User: The target is transcription elongation factor GreAB from Alphaproteobacteria.

Target sequence: MSKVSRPSVYVTEDELERLSDLAYAVQGREPAATTLIEELSRARITPIEDVPLDVVRMHDRVRFNYDGALYDDFSLVYPNEANIAAKRISILSQVGAMLIGLRAGDSMSWRGADGRDHSLEVLSVTRA

Starting binder sequence: MEKIENLEELKKFLDENPELKEKAKKLAEAFGFSKKVDYEGLLELAKMGNKYGKEELEKYLNQ

Predicted starting complex, target first:
């Protein structure tokens, strides 16, 4: 009752393999890699045909709240594609690692490395 | 309501407010864009996420 439940994280086998390889390759140098590994470790492996259409996947456009501010039309991308002016954020960022695999309507809360509480809410997902 | 519309205004505002500068750095880091303060990235985030005046930016960074 006192524990905040985390929403399910949906990933395909291919996504799990690729994202895990990426995260483990830089673990120890990138704090967000540890976050991504943790989220992937609890993910529900889901065949692509069964992934709900409102799940955040790589390259999807997402509308979300982060710490009370609205971010619209951002894309979740691999690190070599990141570009803030193009609204492309890396999967190897704290925000990116928390977004992957969530559905519209899902919320996450966590304590950051800075000792502060953070929150994120997915509002809508547009398939790439 | 005042708005921060360019990089020079943002830099001046943050330089005058060190506590907010640290929070802005943490925001940029959370989005994966800077090992150092990236004022250009912060300005783009502000333009794309929420519109900012000085009061709104302060509110956003002090959550």
């Amino acid at each position: 009752m006192s524990k905040v439940s985390r929403p399910s994280v949906y990933v395909t086998e291919d996504e799990l393999e690729r994202l895990s390889d990426l995260a483990y390759a830089v673990q120890g140098r990138e704090p967000a890699a540890t976050t991504l590994i943790e989220e992937l470790s609890r993910a529900r492996i889901t065949p692509i045909e069964d992934v709900p259409l409102d799940v955040v996947r790589m390259h999807d456009r997402v509308r979300f709240n982060y710490d009370g501010a609205l971010y619209d039309d951002f894309s979740l991308v691999y690190p070599n594609e990141a570009n803030i002016a193009a609204k492309r954020i890396s999967i190897l960022s704290q925000v990116g690692a928390m977004l992957i695999g969530l559905r519209a309507g899902d919320s996450m809360s966590w304590r950051g490395a800075d000792g502060r509480d953070h929150s994120l809410e997915v509002l809508s997902v547009t398939r790439a | 309501m005042e708005k921060i519309e360019n990089l020079e205004e943002l830099k001046k505002f943050l330089d005058e407010n060190p506590e907010l500068k640290e929070k802005a750095k943490k925001l940029a880091e959370a989005f994966g864009f800077s090992k150092k303060v990236d004022y250009e990235g912060l300005l783009e985030l502000a333009k794309m996420g929420n519109k900012y005046g000085k009061e709104e930016l302060e509110k956003y960074l002090n959550q």

All structures and outcomes here are computed predictions, not laboratory measurements.

How does the binder fare with p.Ala30Leu and p.Gly41Leu?

Expert: This design is a poorer predicted binder than the start, which remains the current lead. The substitutions add bulk to helices 2 and 3, respectively. Neither design has a reliable placement on the target, so contacts cannot explain the difference.

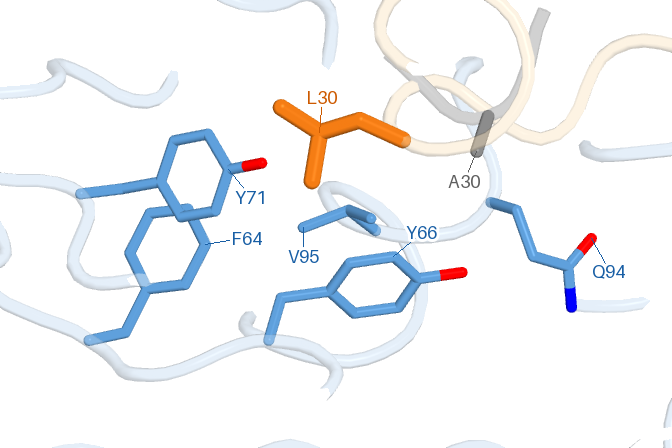
The p.Ala30Leu site is shown with target Phe64, Tyr66 and Val95, with the old side chain gray, the new one orange and target residues blue. These views use one predicted model apiece and draw its polar contacts as dashes; only those that persist from model to model count as bonds in the text.

User: What about p.Asn50Thr with p.Tyr60Phe?

Expert: Predicted affinity is essentially unchanged, and neither substitution is kept. One exchanges polar side chains in a loop, and the other removes a hydroxyl in helix 4. The binding mode remains uncertain.

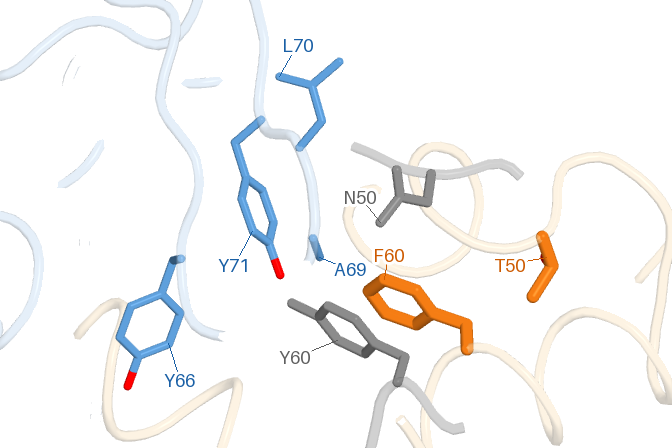
Substitutions p.Asn50Thr and p.Tyr60Phe appear with target Tyr66, Leu70 and Tyr71.

User: What does p.Leu27Phe do?

Expert: Predicted affinity decreases relative to the start. An aromatic ring replaces a branched side chain in helix 2, but there is no dependable model of the complex to say why that hurts.

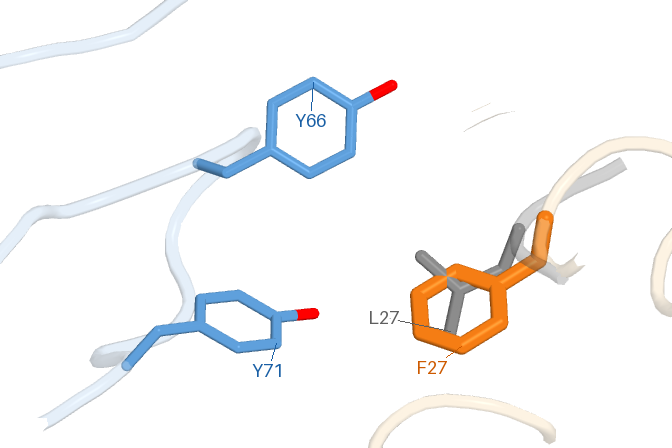
The p.Leu27Phe site is shown with target Tyr66 and Tyr71.

User: And p.Glu44Tyr with p.Gly49Met?

Expert: The pair is computed to be unfavorable. Helix 3 loses a negative charge and gains two bulky side chains, whose partners on the target, if any, cannot be assigned.

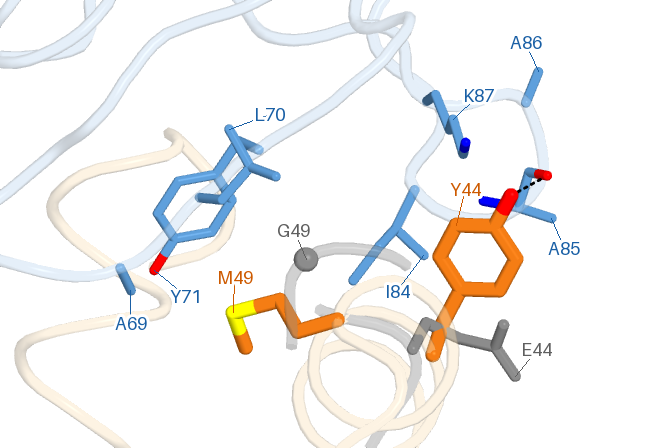
Substitutions p.Glu44Tyr and p.Gly49Met appear with target Tyr71, Ile84 and Ala85.

User: How does p.Met48Gln compare?

Expert: It is predicted to bind about as well as the start, which stays the current lead. Making this helix 3 position polar leaves the binder's placement unresolved.

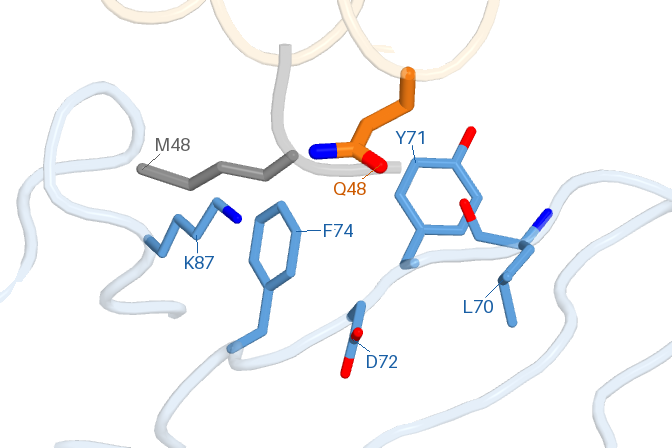
With the old binder laid onto the new pose, p.Met48Gln is shown with target Leu70, Tyr71 and Phe74.

User: What happens with p.Phe31Trp?

Expert: The design is predicted to bind more weakly. Tryptophan keeps this helix 2 position aromatic while enlarging it, though the structures are too uncertain to establish crowding as the cause.

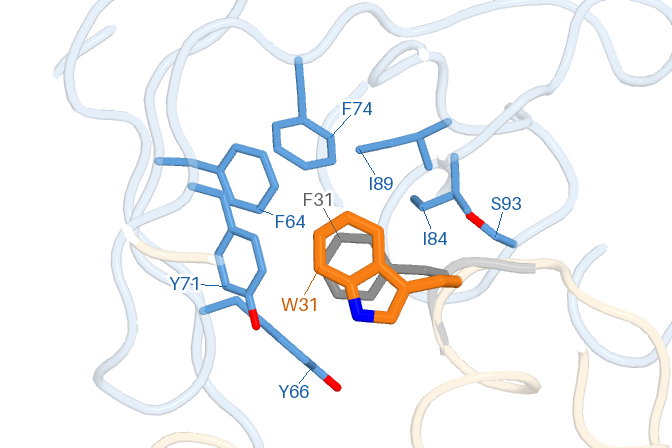
The p.Phe31Trp site is shown with target Phe64, Tyr71 and Ile89.

User: What about p.Val37Glu with p.Asp38Met?

Expert: Predicted affinity increases greatly, and this design becomes the current lead. The binder now has a well-defined placement, in which Met38 of helix 3 rests against target Ile84 while binder Glu37 only grazes it. Replacing a charged aspartate with a flexible, nonpolar methionine plausibly suits that hydrophobic side chain. The substitutions arrive together, however, so neither can take the credit alone.

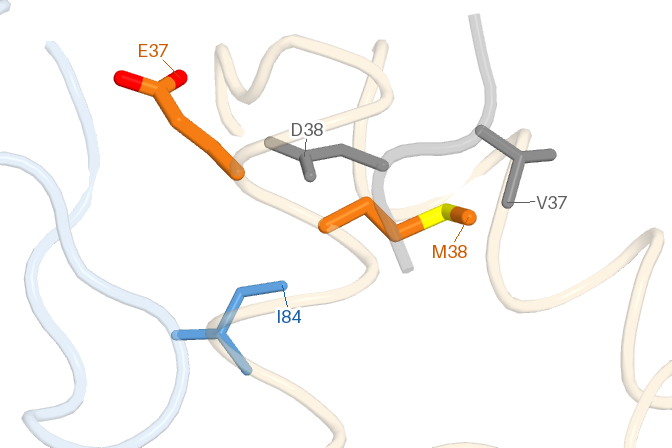
With the old binder laid onto the new pose, p.Val37Glu and p.Asp38Met appear with target Ile84.

User: On that background, what do p.Phe31His and p.Phe33Ala do?

Expert: They give a far poorer predicted binder. In the current lead, binder Phe31 nestles among target Phe64, Tyr71, Ile89 and Val95, and its backbone hydrogen-bonds to that of target Ser90. Binder Phe33, in the following loop, lies against target Ala82, Asn83 and Ile84. The variant has no reliable placement, perhaps because a more polar ring and a lone methyl group cover these largely nonpolar surfaces poorly.

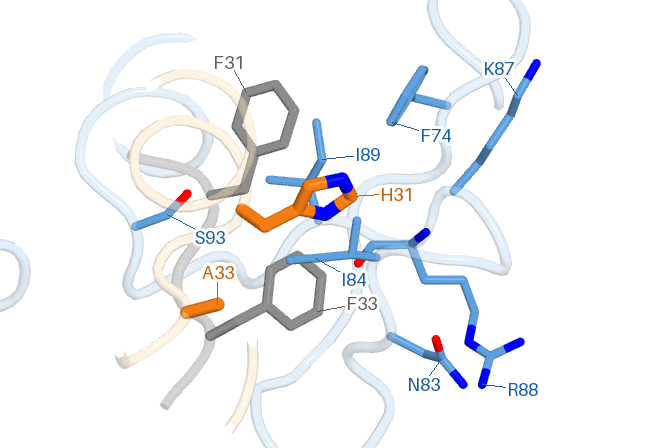
Substitutions p.Phe31His and p.Phe33Ala appear with target Asn83, Ile84 and Ile89.

User: And p.Phe33Ala paired with p.Tyr60Ile?

Expert: Predicted affinity decreases sharply. Besides losing the Phe33 ring, the binder loses that of Tyr60, which leans on target Phe74 and Ile84. The smaller replacements may not reach those surfaces, but the new complex is too uncertain to read, and the two effects cannot be separated.

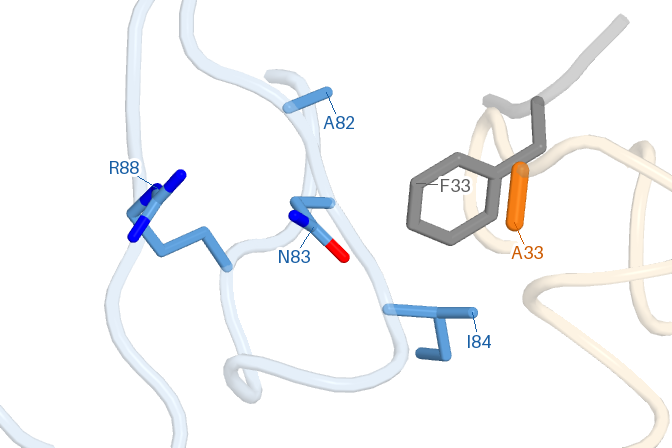
The p.Phe33Ala site is shown with target Ala82, Asn83 and Ile84.

User: How does p.Leu42Phe fare?

Expert: It is computed to be roughly neutral, so the current lead keeps Leu42. Either side chain at this helix 3 position sits against target Ile84, suggesting an even exchange of hydrophobic contact. Elsewhere, binder Gln63 loses its contact with target Tyr71.

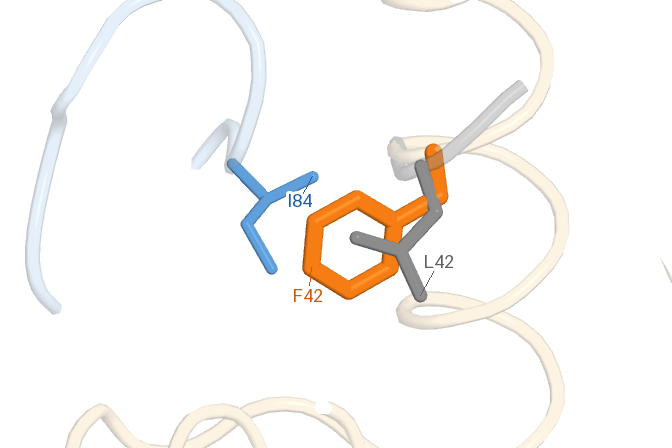
The p.Leu42Phe site is shown with target Ile84.

User: What about p.Phe31Gln with p.Gln63Met?

Expert: This design is predicted to bind much more weakly and has no well-defined placement. Glutamine offers a polar amide to the hydrophobic cluster that holds binder Phe31, a likely mismatch. The binder's terminal Gln63 touches target Tyr71 in the current lead, so its replacement may also contribute.

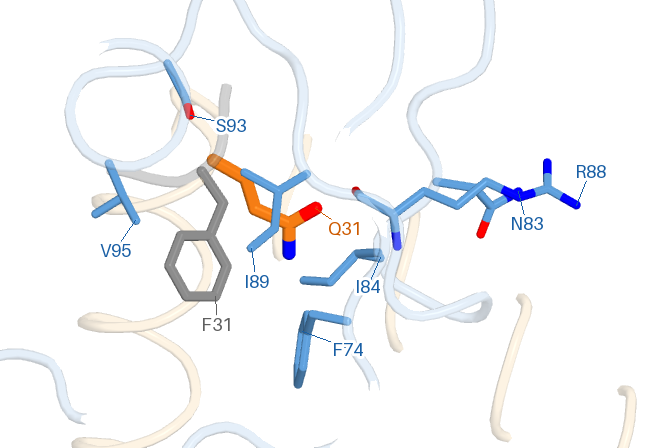
The p.Phe31Gln site is shown with target Phe74, Ile89 and Val95.

User: What does p.Phe31Tyr do alone?

Expert: It is computed to be strongly unfavorable, and the binding mode becomes uncertain. The only addition is a hydroxyl. A reasonable inference is that the pocket formed by target Phe64, Tyr71, Ile89 and Val95 lacks either the room or a hydrogen-bond partner for it. A snug, nonpolar pocket would also fit the outcomes with tryptophan, histidine and glutamine.

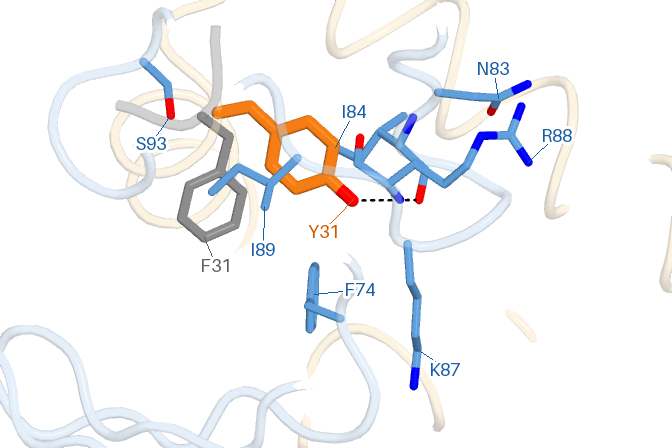
The p.Phe31Tyr site is shown with target Phe74, Ile84 and Ile89.

User: And p.Phe31Tyr together with p.Glu37Arg?

Expert: Predicted affinity again falls far below that of the current lead, with no trustworthy contacts to inspect. Binder Glu37 has only marginal contact with target Ile84, and reversing its charge does not make up for the tyrosine, which causes a large drop by itself.

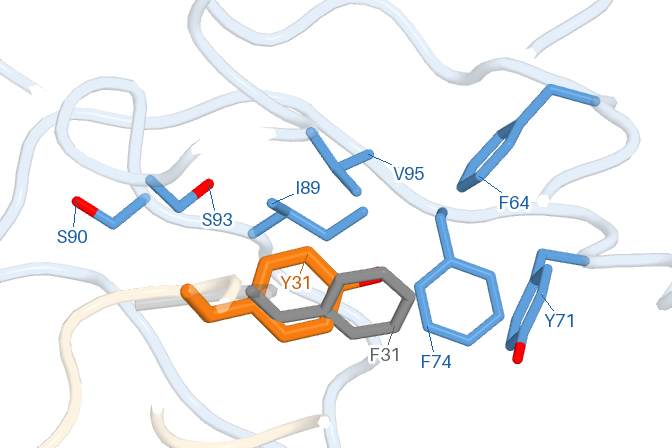
With the variant laid onto the earlier design's pose, p.Phe31Tyr appears with target Phe64, Tyr71, Ile89 and Val95.

User: How does p.Ala30Asn compare?

Expert: It gives a poorer predicted binder. In helix 2, binder Ala30 touches target Tyr66, and its backbone hydrogen-bonds to target Ser93 and the backbone of Val95. Asparagine keeps the Tyr66 contact but loses those bonds. Target Ile84 also gains contact with binder Leu27 and loses it with Met38, suggesting that the larger side chain shifts how the binder sits.

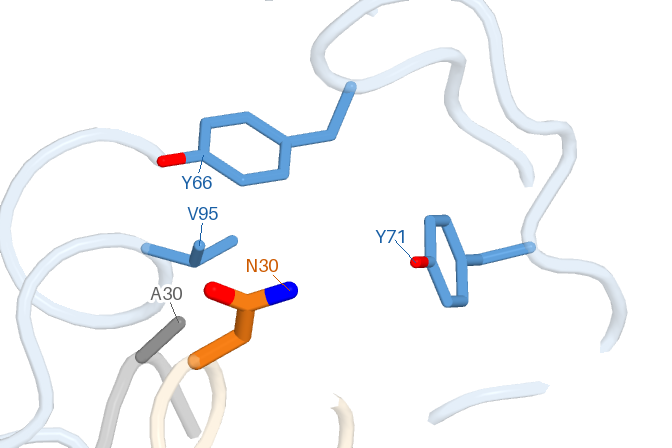
The p.Ala30Asn site is shown with target Tyr66, Tyr71 and Val95.

User: What happens with p.Leu27Phe and p.Gly32Asn?

Expert: The design is predicted to bind far more tightly and becomes the current lead. Where binder Leu27 merely brushes target Tyr71, Phe27 lies against Tyr71, Phe74 and Ile84. In the binder's loop, Gly32 only skims target Ser90, Leu92 and Ser93, whereas Asn32 rests on Ser93 and hydrogen-bonds to target Glu30 and the backbone of Leu92.

Binder Tyr60 and Gln63 also gain contacts with target Lys87 and Leu70, respectively. Meanwhile, the backbone hydrogen bonds from binder Ala30 to target Ser93 and from binder Phe31 to target Ser90 disappear, as does the packing of binder Met38 against Ile84.

Fuller hydrophobic coverage and new polar bonds plausibly outweigh those losses. Neither substitution is isolated on this background, and p.Leu27Phe alone is unfavorable in the starting design, so any benefit from it seems to depend on context.

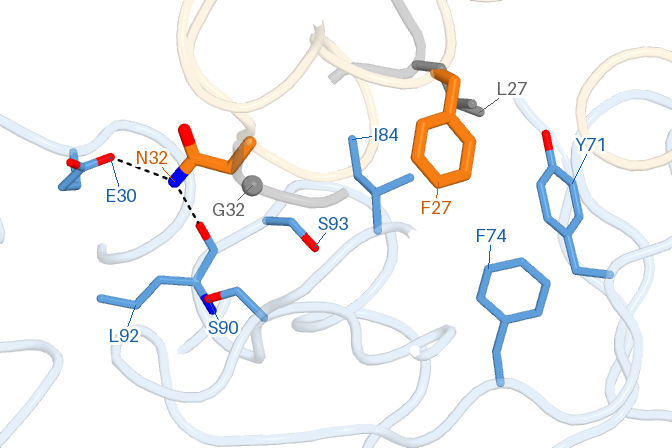
Substitutions p.Leu27Phe and p.Gly32Asn appear with target Glu30, Tyr71, Phe74, Ile84, Leu92 and Ser93.

User: From there, what about p.Phe31Gln with p.Leu42Val?

Expert: Predicted affinity decreases steeply, and the binder's placement is no longer reliable. Binder Phe31 still fills its hydrophobic pocket in the current lead, while Leu42 hardly reaches target Ile84. Losing the ring is the likelier cause, although the shorter valine may add to it.

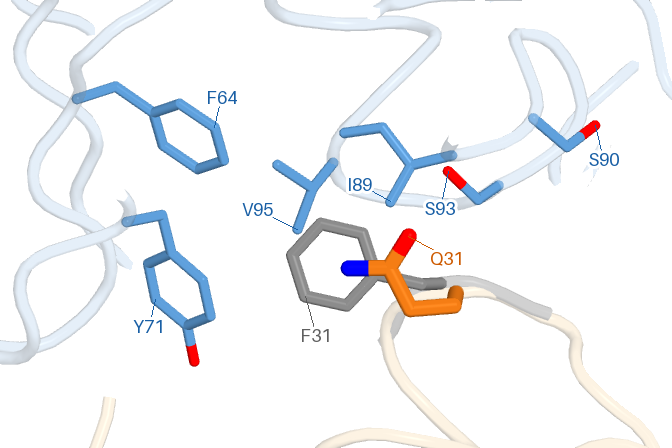
With the variant laid onto the earlier design's pose, p.Phe31Gln appears with target Phe64, Tyr71, Ile89 and Val95.

User: What does p.Leu42Phe do on this background?

Expert: It gives a better predicted binder, which becomes the current lead. Phenylalanine makes full contact with target Ile84, where leucine's is only glancing. This may explain why the same substitution is neutral on the earlier background: there leucine already lies against Ile84, whereas here the larger ring appears to have a gap to fill.

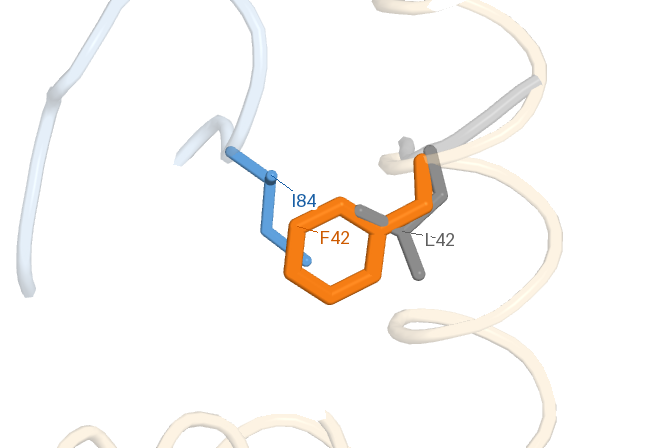
The p.Leu42Phe site is shown with target Ile84.

User: And p.Gly41Val with p.Leu45Val?

Expert: The pair is computed to be highly unfavorable and is not kept. In helix 3, Val41 presses against target Ile84 and Ala85, which Gly41 scarcely meets, and position 45 keeps its contact with Ala85. Binder Phe31 and Met48 gain contacts with target Ile84 and Ala85, respectively, and binder Glu44 gains a hydrogen bond to target Asn83. Binder Lys26 also moves away from the like charge of target Arg116.

However, binder Phe31 loses target Phe64, and binder Asn32 loses its bond to target Glu30. Bulk at position 41 may push the binder off these interactions, and valine is also less suited to helices than leucine. Either substitution could be responsible.

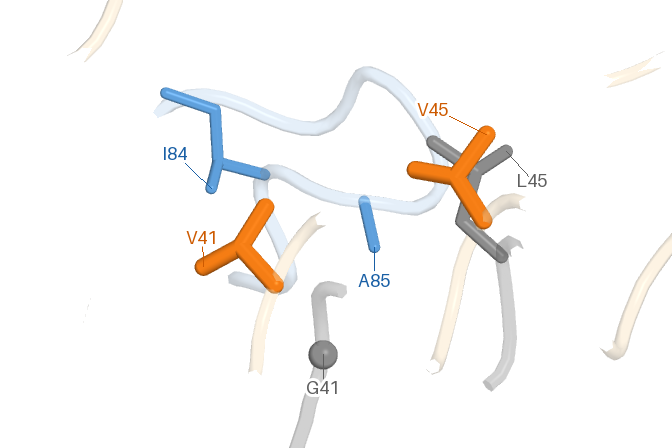
Substitutions p.Gly41Val and p.Leu45Val appear with target Ile84 and Ala85.

User: Which design ranks highest overall?

Expert: The one carrying p.Leu27Phe, p.Gly32Asn, p.Val37Glu, p.Asp38Met and p.Leu42Phe. It is a far better predicted binder than the start, with a confidently modelled interface.

Its sequence: MEKIENLEELKKFLDENPELKEKAKKFAEAFNFSKKEMYEGFLELAKMGNKYGKEELEKYLNQ

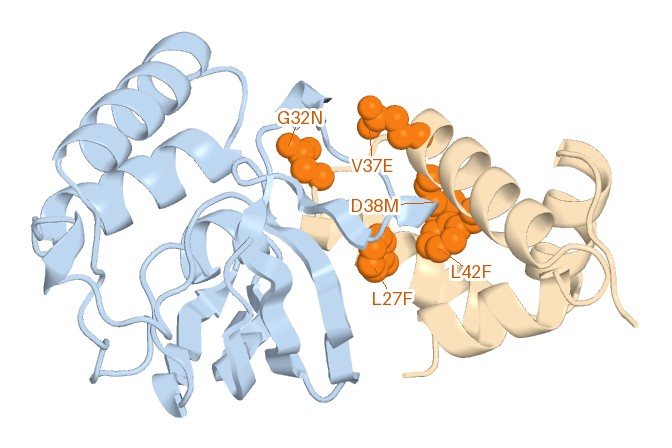
The whole final complex shows the target in pale blue and the binder in pale orange, with side chains that differ from the start as orange spheres.

User: What does this target want from a binder?

Expert: The predictions favor aromatic side chains over the target's hydrophobic surface. The clearest case is binder Phe31, among target Phe64, Tyr71, Ile89 and Val95. Binder Phe27, Phe33, Phe42 and Tyr60 gather around target Ile84, with Tyr60 also hydrogen-bonding to its backbone. The value of Phe27 and Phe42 appears to depend on context, and the evidence for Phe33 and Tyr60 comes from paired substitutions.

Around these rings, the favored design keeps a small Ala30 against target Tyr66, uses the Asn32 amide to reach target Glu30 and the Leu92 backbone, and sets Glu44 and Leu45 against target Ala85. Binder Glu37 and Met38 are favored as a pair, though the final contacts do not explain why.

The predictions argue against a polar or larger side chain at binder position 31, asparagine at 30, combinations that remove the Phe33 ring, and valines at 41 and 45 together.